The target is a HIRAN domain-containing protein from Bacillota.

Target sequence: MEKNSFVTITGANHYYGVKPFEVGRIIKLVKEPDNEYDMDAIRAALPYIGKIGYVANSVNTVIMGTMSAGRVYNRFGDTAHAKIMFITHAGVICELMLR

Starting binder: DEEEEEEEELERLLREFRRRAGGDEEDLRVFMIFREVLADVKEFRRRHPNDDDEGSFEYRLNRKTLRQALRVLKRMLRRMDREDEDDDD

Here is the predicted structure of the unmutated complex.
Amino acid sequence: MEKNSFVTITGANHYYGVKPFEVGRIIKLVKEPDNEYDMDAIRAALPYIGKIGYVANSVNTVIMGTMSAGRVYNRFGDTAHAKIMFITHAGVICELMLR
Amino acid sequence: DEEEEEEEELERLLREFRRRAGGDEEDLRVFMIFREVLADVKEFRRRHPNDDDEGSFEYRLNRKTLRQALRVLKRMLRRMDREDEDDDD
Repeated sequence: MEKNSFVTITGANHYYGVKPFEVGRIIKLVKEPDNEYDMDAIRAALPYIGKIGYVANSVNTVIMGTMSAGRVYNRFGDTAHAKIMFITHAGVICELMLR
Repeated sequence: DEEEEEEEELERLLREFRRRAGGDEEDLRVFMIFREVLADVKEFRRRHPNDDDEGSFEYRLNRKTLRQALRVLKRMLRRMDREDEDDDD
């Protein structure tokens, strides 16, 4: 079926914490192919303030039921949008908006 | 209390969603997400049993998350009901 994929945004504490995340808000996902630490790195960003976190890519950060960065990497080009669905203490769950 | 009642309602609706999902893998992934959300909400309350009535940002966010989960899950169950009712329409 064509149900949308969900991802976990993690690492927010390194930037602005949870405050820029509001349920229903659309965020931008941007691939970082030159990232030295993770070839599947996908940053989450908002206009003006920039980076707010990353799409989770490890068993310790991916919330059950969501897809890792590696599993969604080839489903979009350089960028995509996602809608914030739930804000939890383990991470922010977002729905990918793919065409 | 009222928040506990909302948690119990979410848990009840989640069991119903699980039952109706059956073996559908996409619905089971959605079930797992809601289960994680419920667990997160309950863990916050466990750690903060005597809340300040001033309504901290974290307390308000936890209540919003709980109510958002209830709203979305109810909508999904109603959509499933419409898909099952195709006889007289």

All structures and binding effects here are model predictions, so experiments might show something different.

## Step 1

Q: What happens on changing the binder's phenylalanine 34 to tyrosine and phenylalanine 44 to leucine?

A: Predicted binding is greatly reduced, so the starting binder remains the working design. Tyr34 still rests against target Phe86, and Leu44 against target His89, which gains a hydrogen bond from binder Arg47. These contacts do not explain the loss.

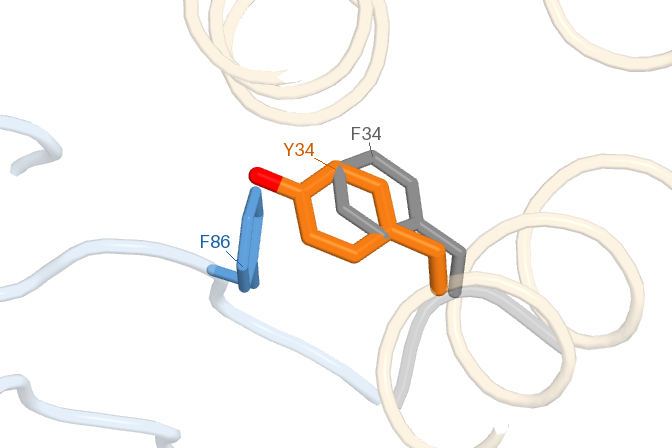
Phenylalanine 34 to tyrosine beside target Phe86, with the old side chain gray, the new one orange and the target blue. These views use one predicted model apiece and draw its polar contacts as dashes; the text goes by what most predictions agree on, which may be fewer bonds.

## Step 2

Q: How does the binder fare with glutamate 26 to glutamine and threonine 65 to tryptophan?

A: It scores far below the working design. Gln26 adds a hydrogen bond to the backbone of target Asn4. Trp65 spreads across target Val18, Ile87, Thr88 and His89, but loses threonine's hydrogen bond to the Ile87 backbone. Binder Leu61 and Gln68 also lose contacts, possibly through crowding, and binder Asp27 loses its salt bridge to target Lys3.

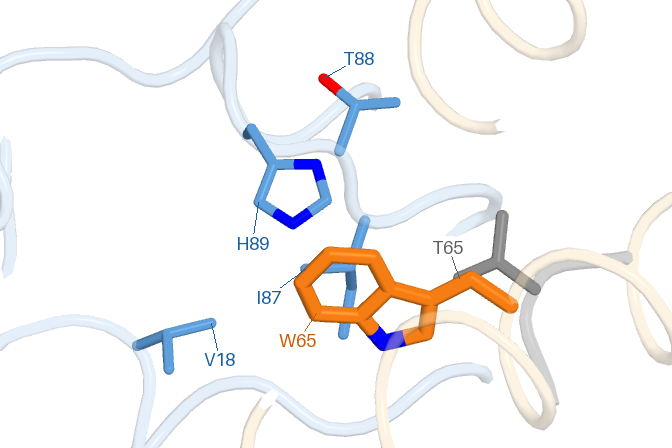
Threonine 65 to tryptophan, with target Val18, Ile87, Thr88 and His89.

## Step 3

Q: What follows from isoleucine 33 to tyrosine and phenylalanine 57 to isoleucine?

A: Predicted binding is sharply reduced. Binder Ile33 had nestled among target Phe6, Gly65, Thr66, Phe86 and Ile93, while Phe57 only grazed target Val18 and Lys19. Tyrosine may be too large for isoleucine's site, but the variant cannot be placed reliably.

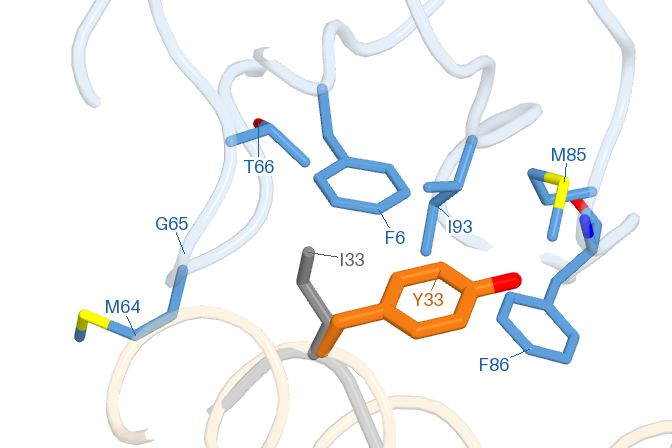
Isoleucine 33 to tyrosine, overlaid on the working design's pose near target Phe6, Phe86 and Ile93.

## Step 4

Q: What about isoleucine 33 to glutamate with phenylalanine 34 to tyrosine?

A: This pair scores far below the working design, and no dependable binding arrangement emerges. Both original residues touched target Phe86. Burying a negative charge in this largely nonpolar patch is probably costly, although Tyr34 may contribute too.

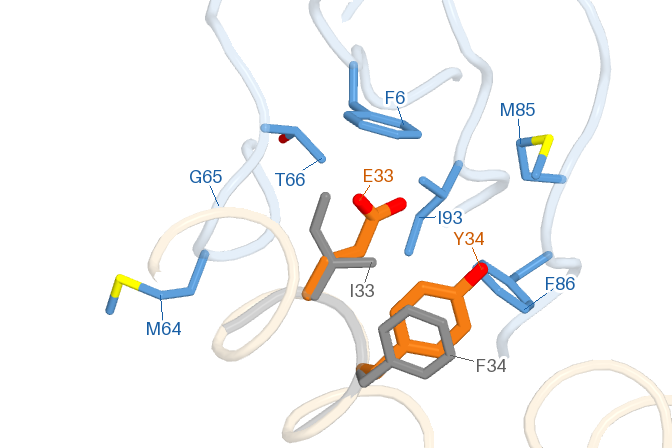
Isoleucine 33 to glutamate and phenylalanine 34 to tyrosine, overlaid on the working design's pose near target Phe6 and Phe86.

## Step 5

Q: What do aspartate 27 to tryptophan and aspartate 40 to serine do?

A: Predicted binding is improved, and both mutations enter the working design. Trp27 gives up the salt bridge to target Lys3 and has no stable partner at this stage. Ser40 still touches target Thr88 and keeps the hydrogen bonds to target His89 and its backbone. A small, neutral hydroxyl may be cheaper to shield from water than a carboxylate, but either mutation could account for the gain.

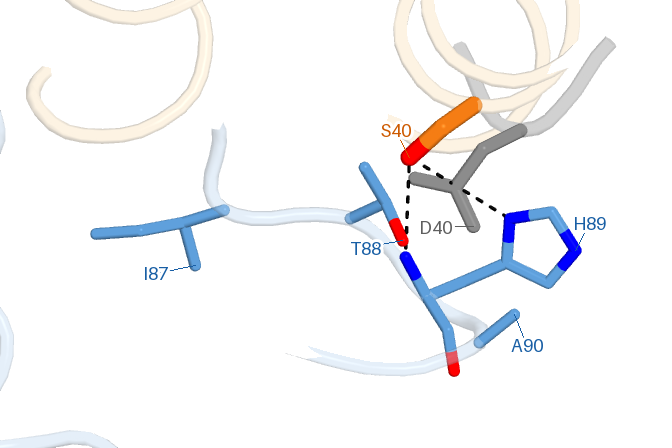
Aspartate 40 to serine, with target Thr88 and His89.

## Step 6

Q: How do isoleucine 33 to lysine and phenylalanine 57 to arginine compare?

A: They score far below the working design, with no trustworthy placement on the target. Binder Ile33 had occupied the patch around target Phe6, and Phe57 lay against target Val18 and Lys19. Lysine probably suits that nonpolar patch poorly, and Lys19 might repel the arginine.

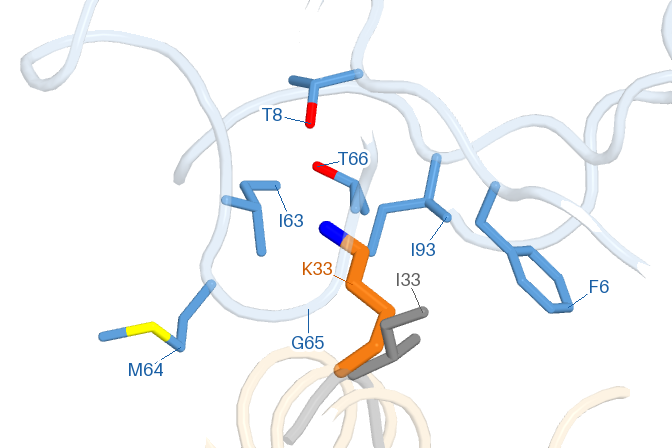
Isoleucine 33 to lysine, overlaid on the working design's pose near target Phe6, Gly65 and Thr66.

## Step 7

Q: What is the effect of glutamate 36 to aspartate and glutamate 83 to leucine?

A: Predicted binding is reduced, and neither is kept. The shorter Asp36 still reaches target Ile63, while Leu83 loses a faint contact with target Lys3. Removing a negative charge near that lysine might matter, but the contacts offer no clear cause.

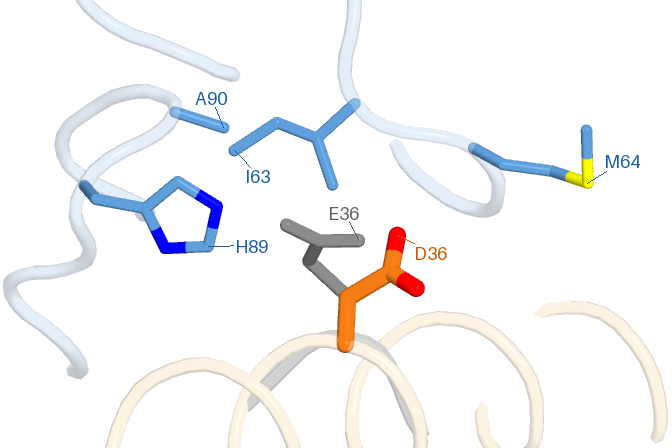
Glutamate 36 to aspartate, with target Ile63 and Met64.

## Step 8

Q: What comes of glutamine 68 to methionine and methionine 76 to phenylalanine?

A: The variant scores above the working design and replaces it. The partners stay the same: target Val23, Met85 and Phe86 for position 68, and target Phe6 for position 76. Methionine plausibly matches its nonpolar neighbors better than an amide does, and Phe76 offers contact between aromatic rings. Their contributions cannot be separated.

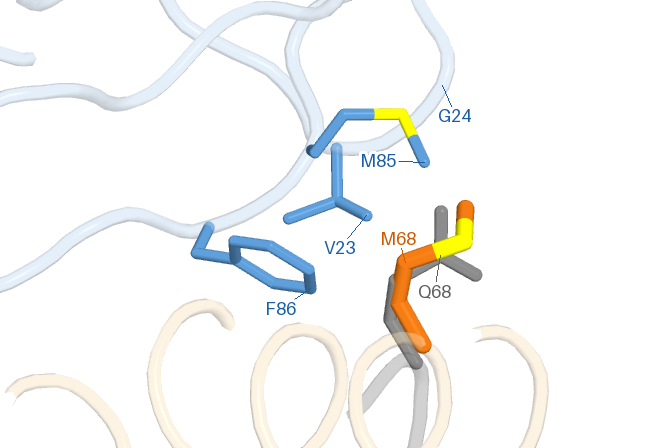
Glutamine 68 to methionine, with target Val23, Met85 and Phe86.

## Step 9

Q: How does the binder respond to phenylalanine 57 to tryptophan and threonine 65 to alanine?

A: Predicted binding is greatly reduced. Trp57 keeps contact with target Val18 but loses Lys19. Ala65 only brushes target Phe86 and has no hydroxyl to bond with the backbone of target Ile87. That bond also vanishes in step 2, suggesting it matters, though both steps include another mutation.

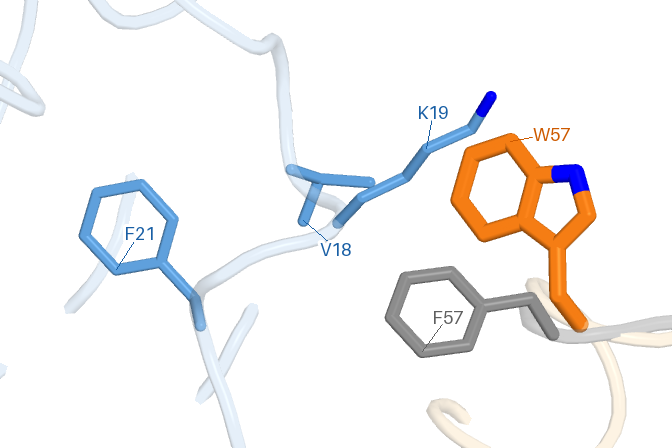
Phenylalanine 57 to tryptophan, with target Val18, Lys19 and Phe21.

## Step 10

Q: What happens with methionine 32 to asparagine and leucine 61 to threonine?

A: Predicted binding is improved, so both are carried forward. Asn32 stays against target Met64, and Thr61 keeps target Ile87 while losing Val18. Smaller, polar side chains may suit these positions, but the contacts do not account for the gain.

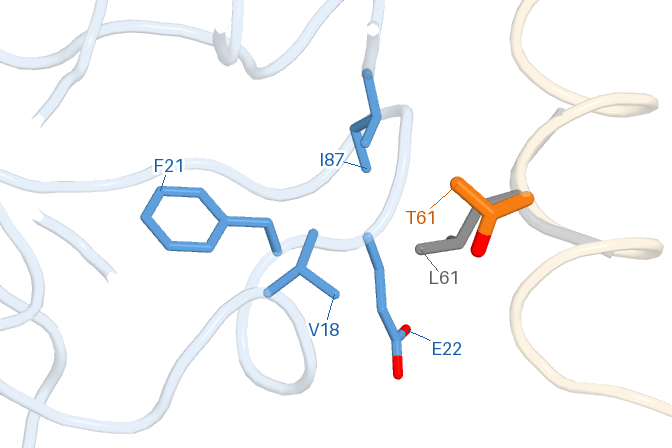
Leucine 61 to threonine, with target Val18 and Ile87.

## Step 11

Q: Where do isoleucine 33 to proline and phenylalanine 34 to tyrosine leave the binder?

A: It scores below the working design. Both residues still touch target Phe86, but Pro33 loses target Thr66 and may distort the binder's second helix. Binder Arg29 and Asn32 gain contacts with target Met64, while contacts with target Glu2 and Asn4 disappear, along with a hydrogen bond from binder Ser40 to target His89.

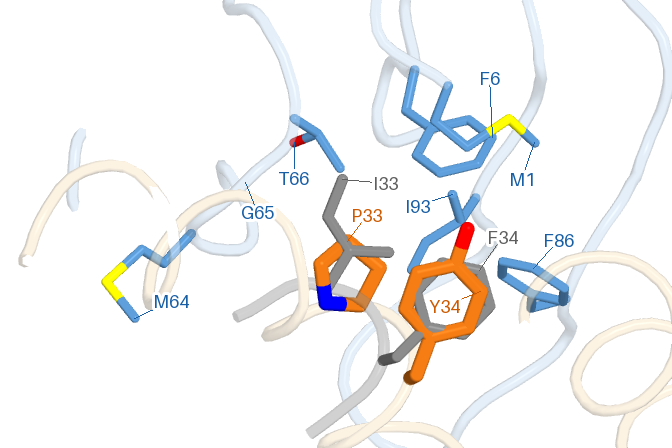
Isoleucine 33 to proline and phenylalanine 34 to tyrosine, with target Phe6, Gly65, Thr66 and Phe86.

## Step 12

Q: What results from asparagine 32 to tyrosine and phenylalanine 57 to valine?

A: Predicted binding is essentially unchanged, and the working design stands. Tyr32 maintains contact with target Met64, whereas Val57 no longer holds target Val18 and Lys19. The ring at 57 may be dispensable, unless the two mutations offset each other.

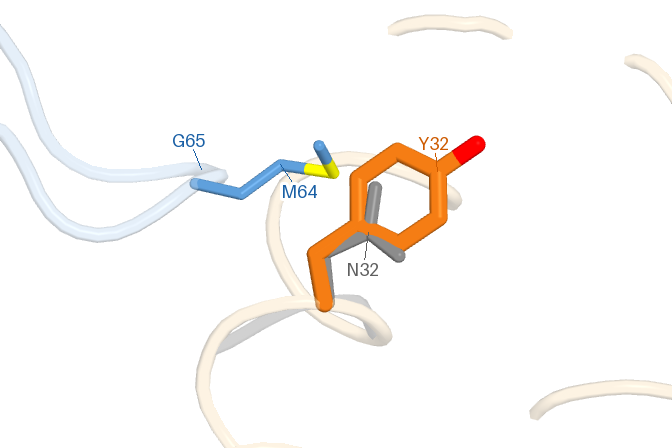
Asparagine 32 to tyrosine, with target Met64 and Gly65.

## Step 13

Q: How does phenylalanine 34 to tyrosine fare alongside alanine 39 to arginine?

A: The pair scores far below the working design. Tyr34 remains against target Phe86, and position 39 still only skims target His89. Binder Ile33 gains target Ile93, but binder Glu26 loses target Glu2, binder Val72 loses target Phe86, and the salt bridge from binder Arg75 to target Glu95 breaks. The added hydroxyl may unsettle packing around Phe86, though arginine could also be responsible.

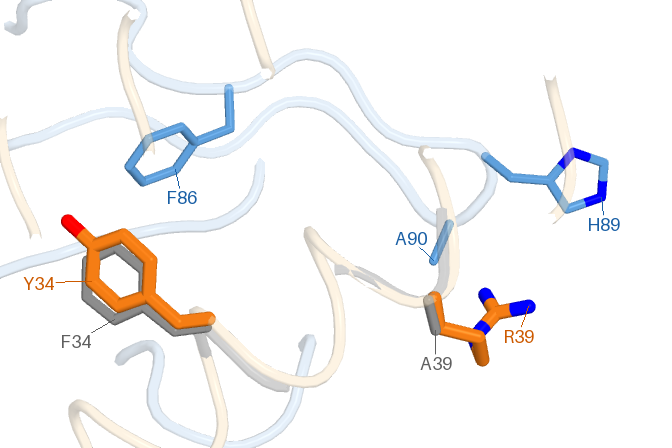
Phenylalanine 34 to tyrosine and alanine 39 to arginine, with target Phe86 and His89.

## Step 14

Q: What do glutamate 25 to proline and glutamate 43 to aspartate bring?

A: The variant scores about level with the working design and is not adopted. Position 25 has no lasting target contact either way. Asp43 now touches target His89, which gains a hydrogen bond from binder Glu36 and loses one from binder Ser40, perhaps an even trade.

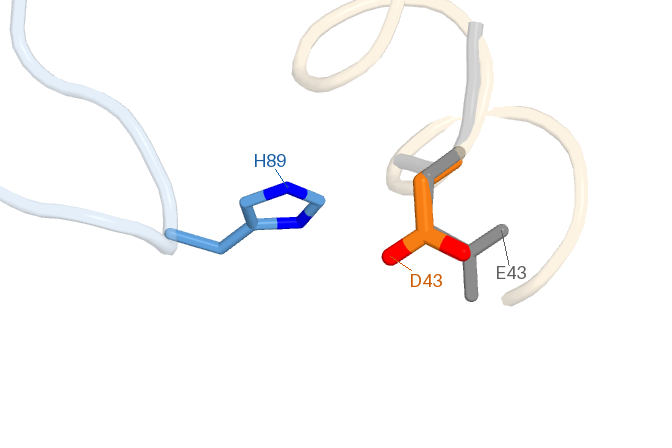
Glutamate 43 to aspartate, with target His89.

## Step 15

Q: What about glutamate 36 to serine and glutamate 83 to lysine?

A: Predicted binding is about the same, so neither is kept. Ser36 scarcely reaches target Ile63, and Lys83 loses glutamate's salt bridge to target Lys3. Other contacts with target Glu2, Lys3 and Asn4 also go, suggesting that these interactions contribute little.

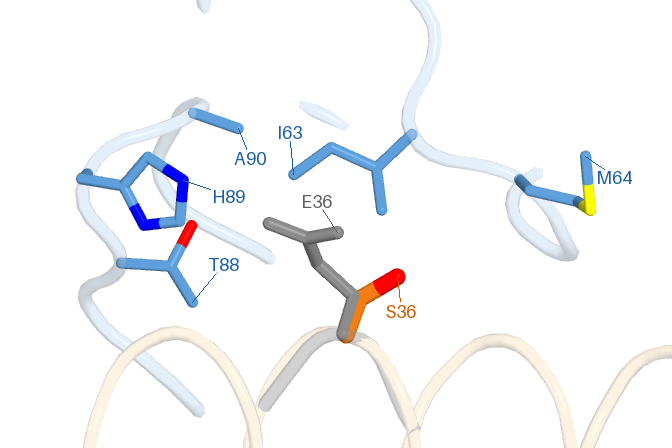
Glutamate 36 to serine, with target Ile63 and His89.

## Step 16

Q: What follows from arginine 29 to alanine and glutamate 36 to threonine?

A: Predicted binding is roughly unchanged, leaving the working design in place. Ala29 still meets target Gly65, and Thr36 target Ile63. Removing a positive charge near target Arg71 may balance the loss of a hydrogen bond from binder Ser40 to target His89.

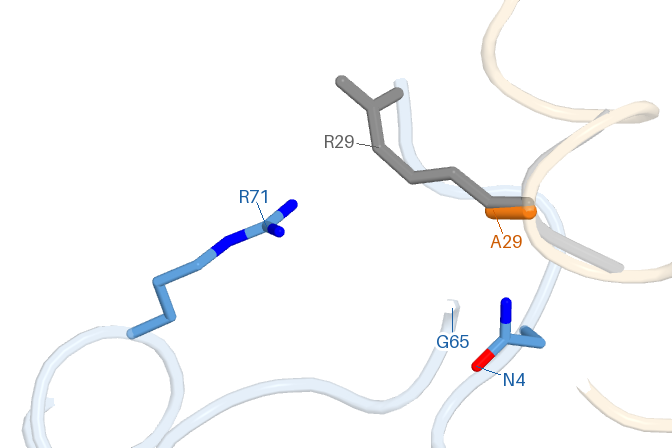
Arginine 29 to alanine, with target Asn4, Gly65 and Arg71.

## The final design

The best design comes from step 10 and scores far above the start in predicted binding. It carries Trp27, Asn32, Ser40, Thr61, Met68 and Phe76.

Final sequence: DEEEEEEEELERLLREFRRRAGGDEEWLRVFNIFREVLASVKEFRRRHPNDDDEGSFEYRTNRKTLRMALRVLKRFLRRMDREDEDDDD

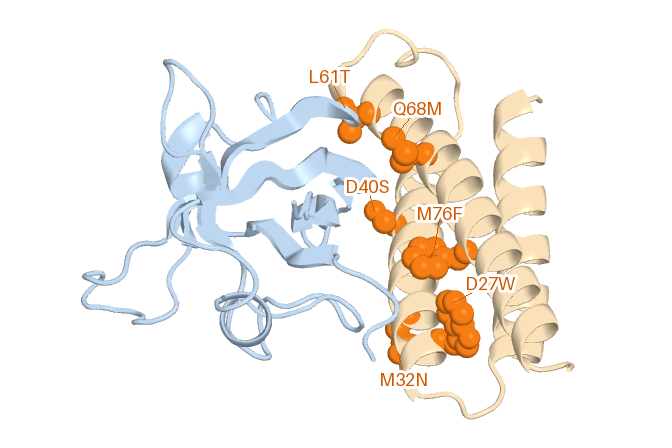
The whole final complex, with the target pale blue, the binder pale orange and side chains that differ from the start as orange spheres.

## What this target wants

The predictions favor a nonpolar face on the binder's second and third helices. Binder Ile33, Phe34, Val37, Met68, Ala69 and Val72 surround target Phe86, while Ile33 and Phe76 cover target Phe6. Beside this face, they favor small hydroxyl side chains that bond to the target's backbone: binder Ser40 to target His89, and binder Thr65 to target Ile87. Binder positions 29, 32, 36 and 57 appear more permissive, and 61 accommodates threonine.

The changes to avoid are charge, tyrosine or proline at binder position 33, tyrosine at 34, and loss of the hydroxyl at 65. Each appears only alongside another mutation, but every variant carrying one has reduced predicted binding.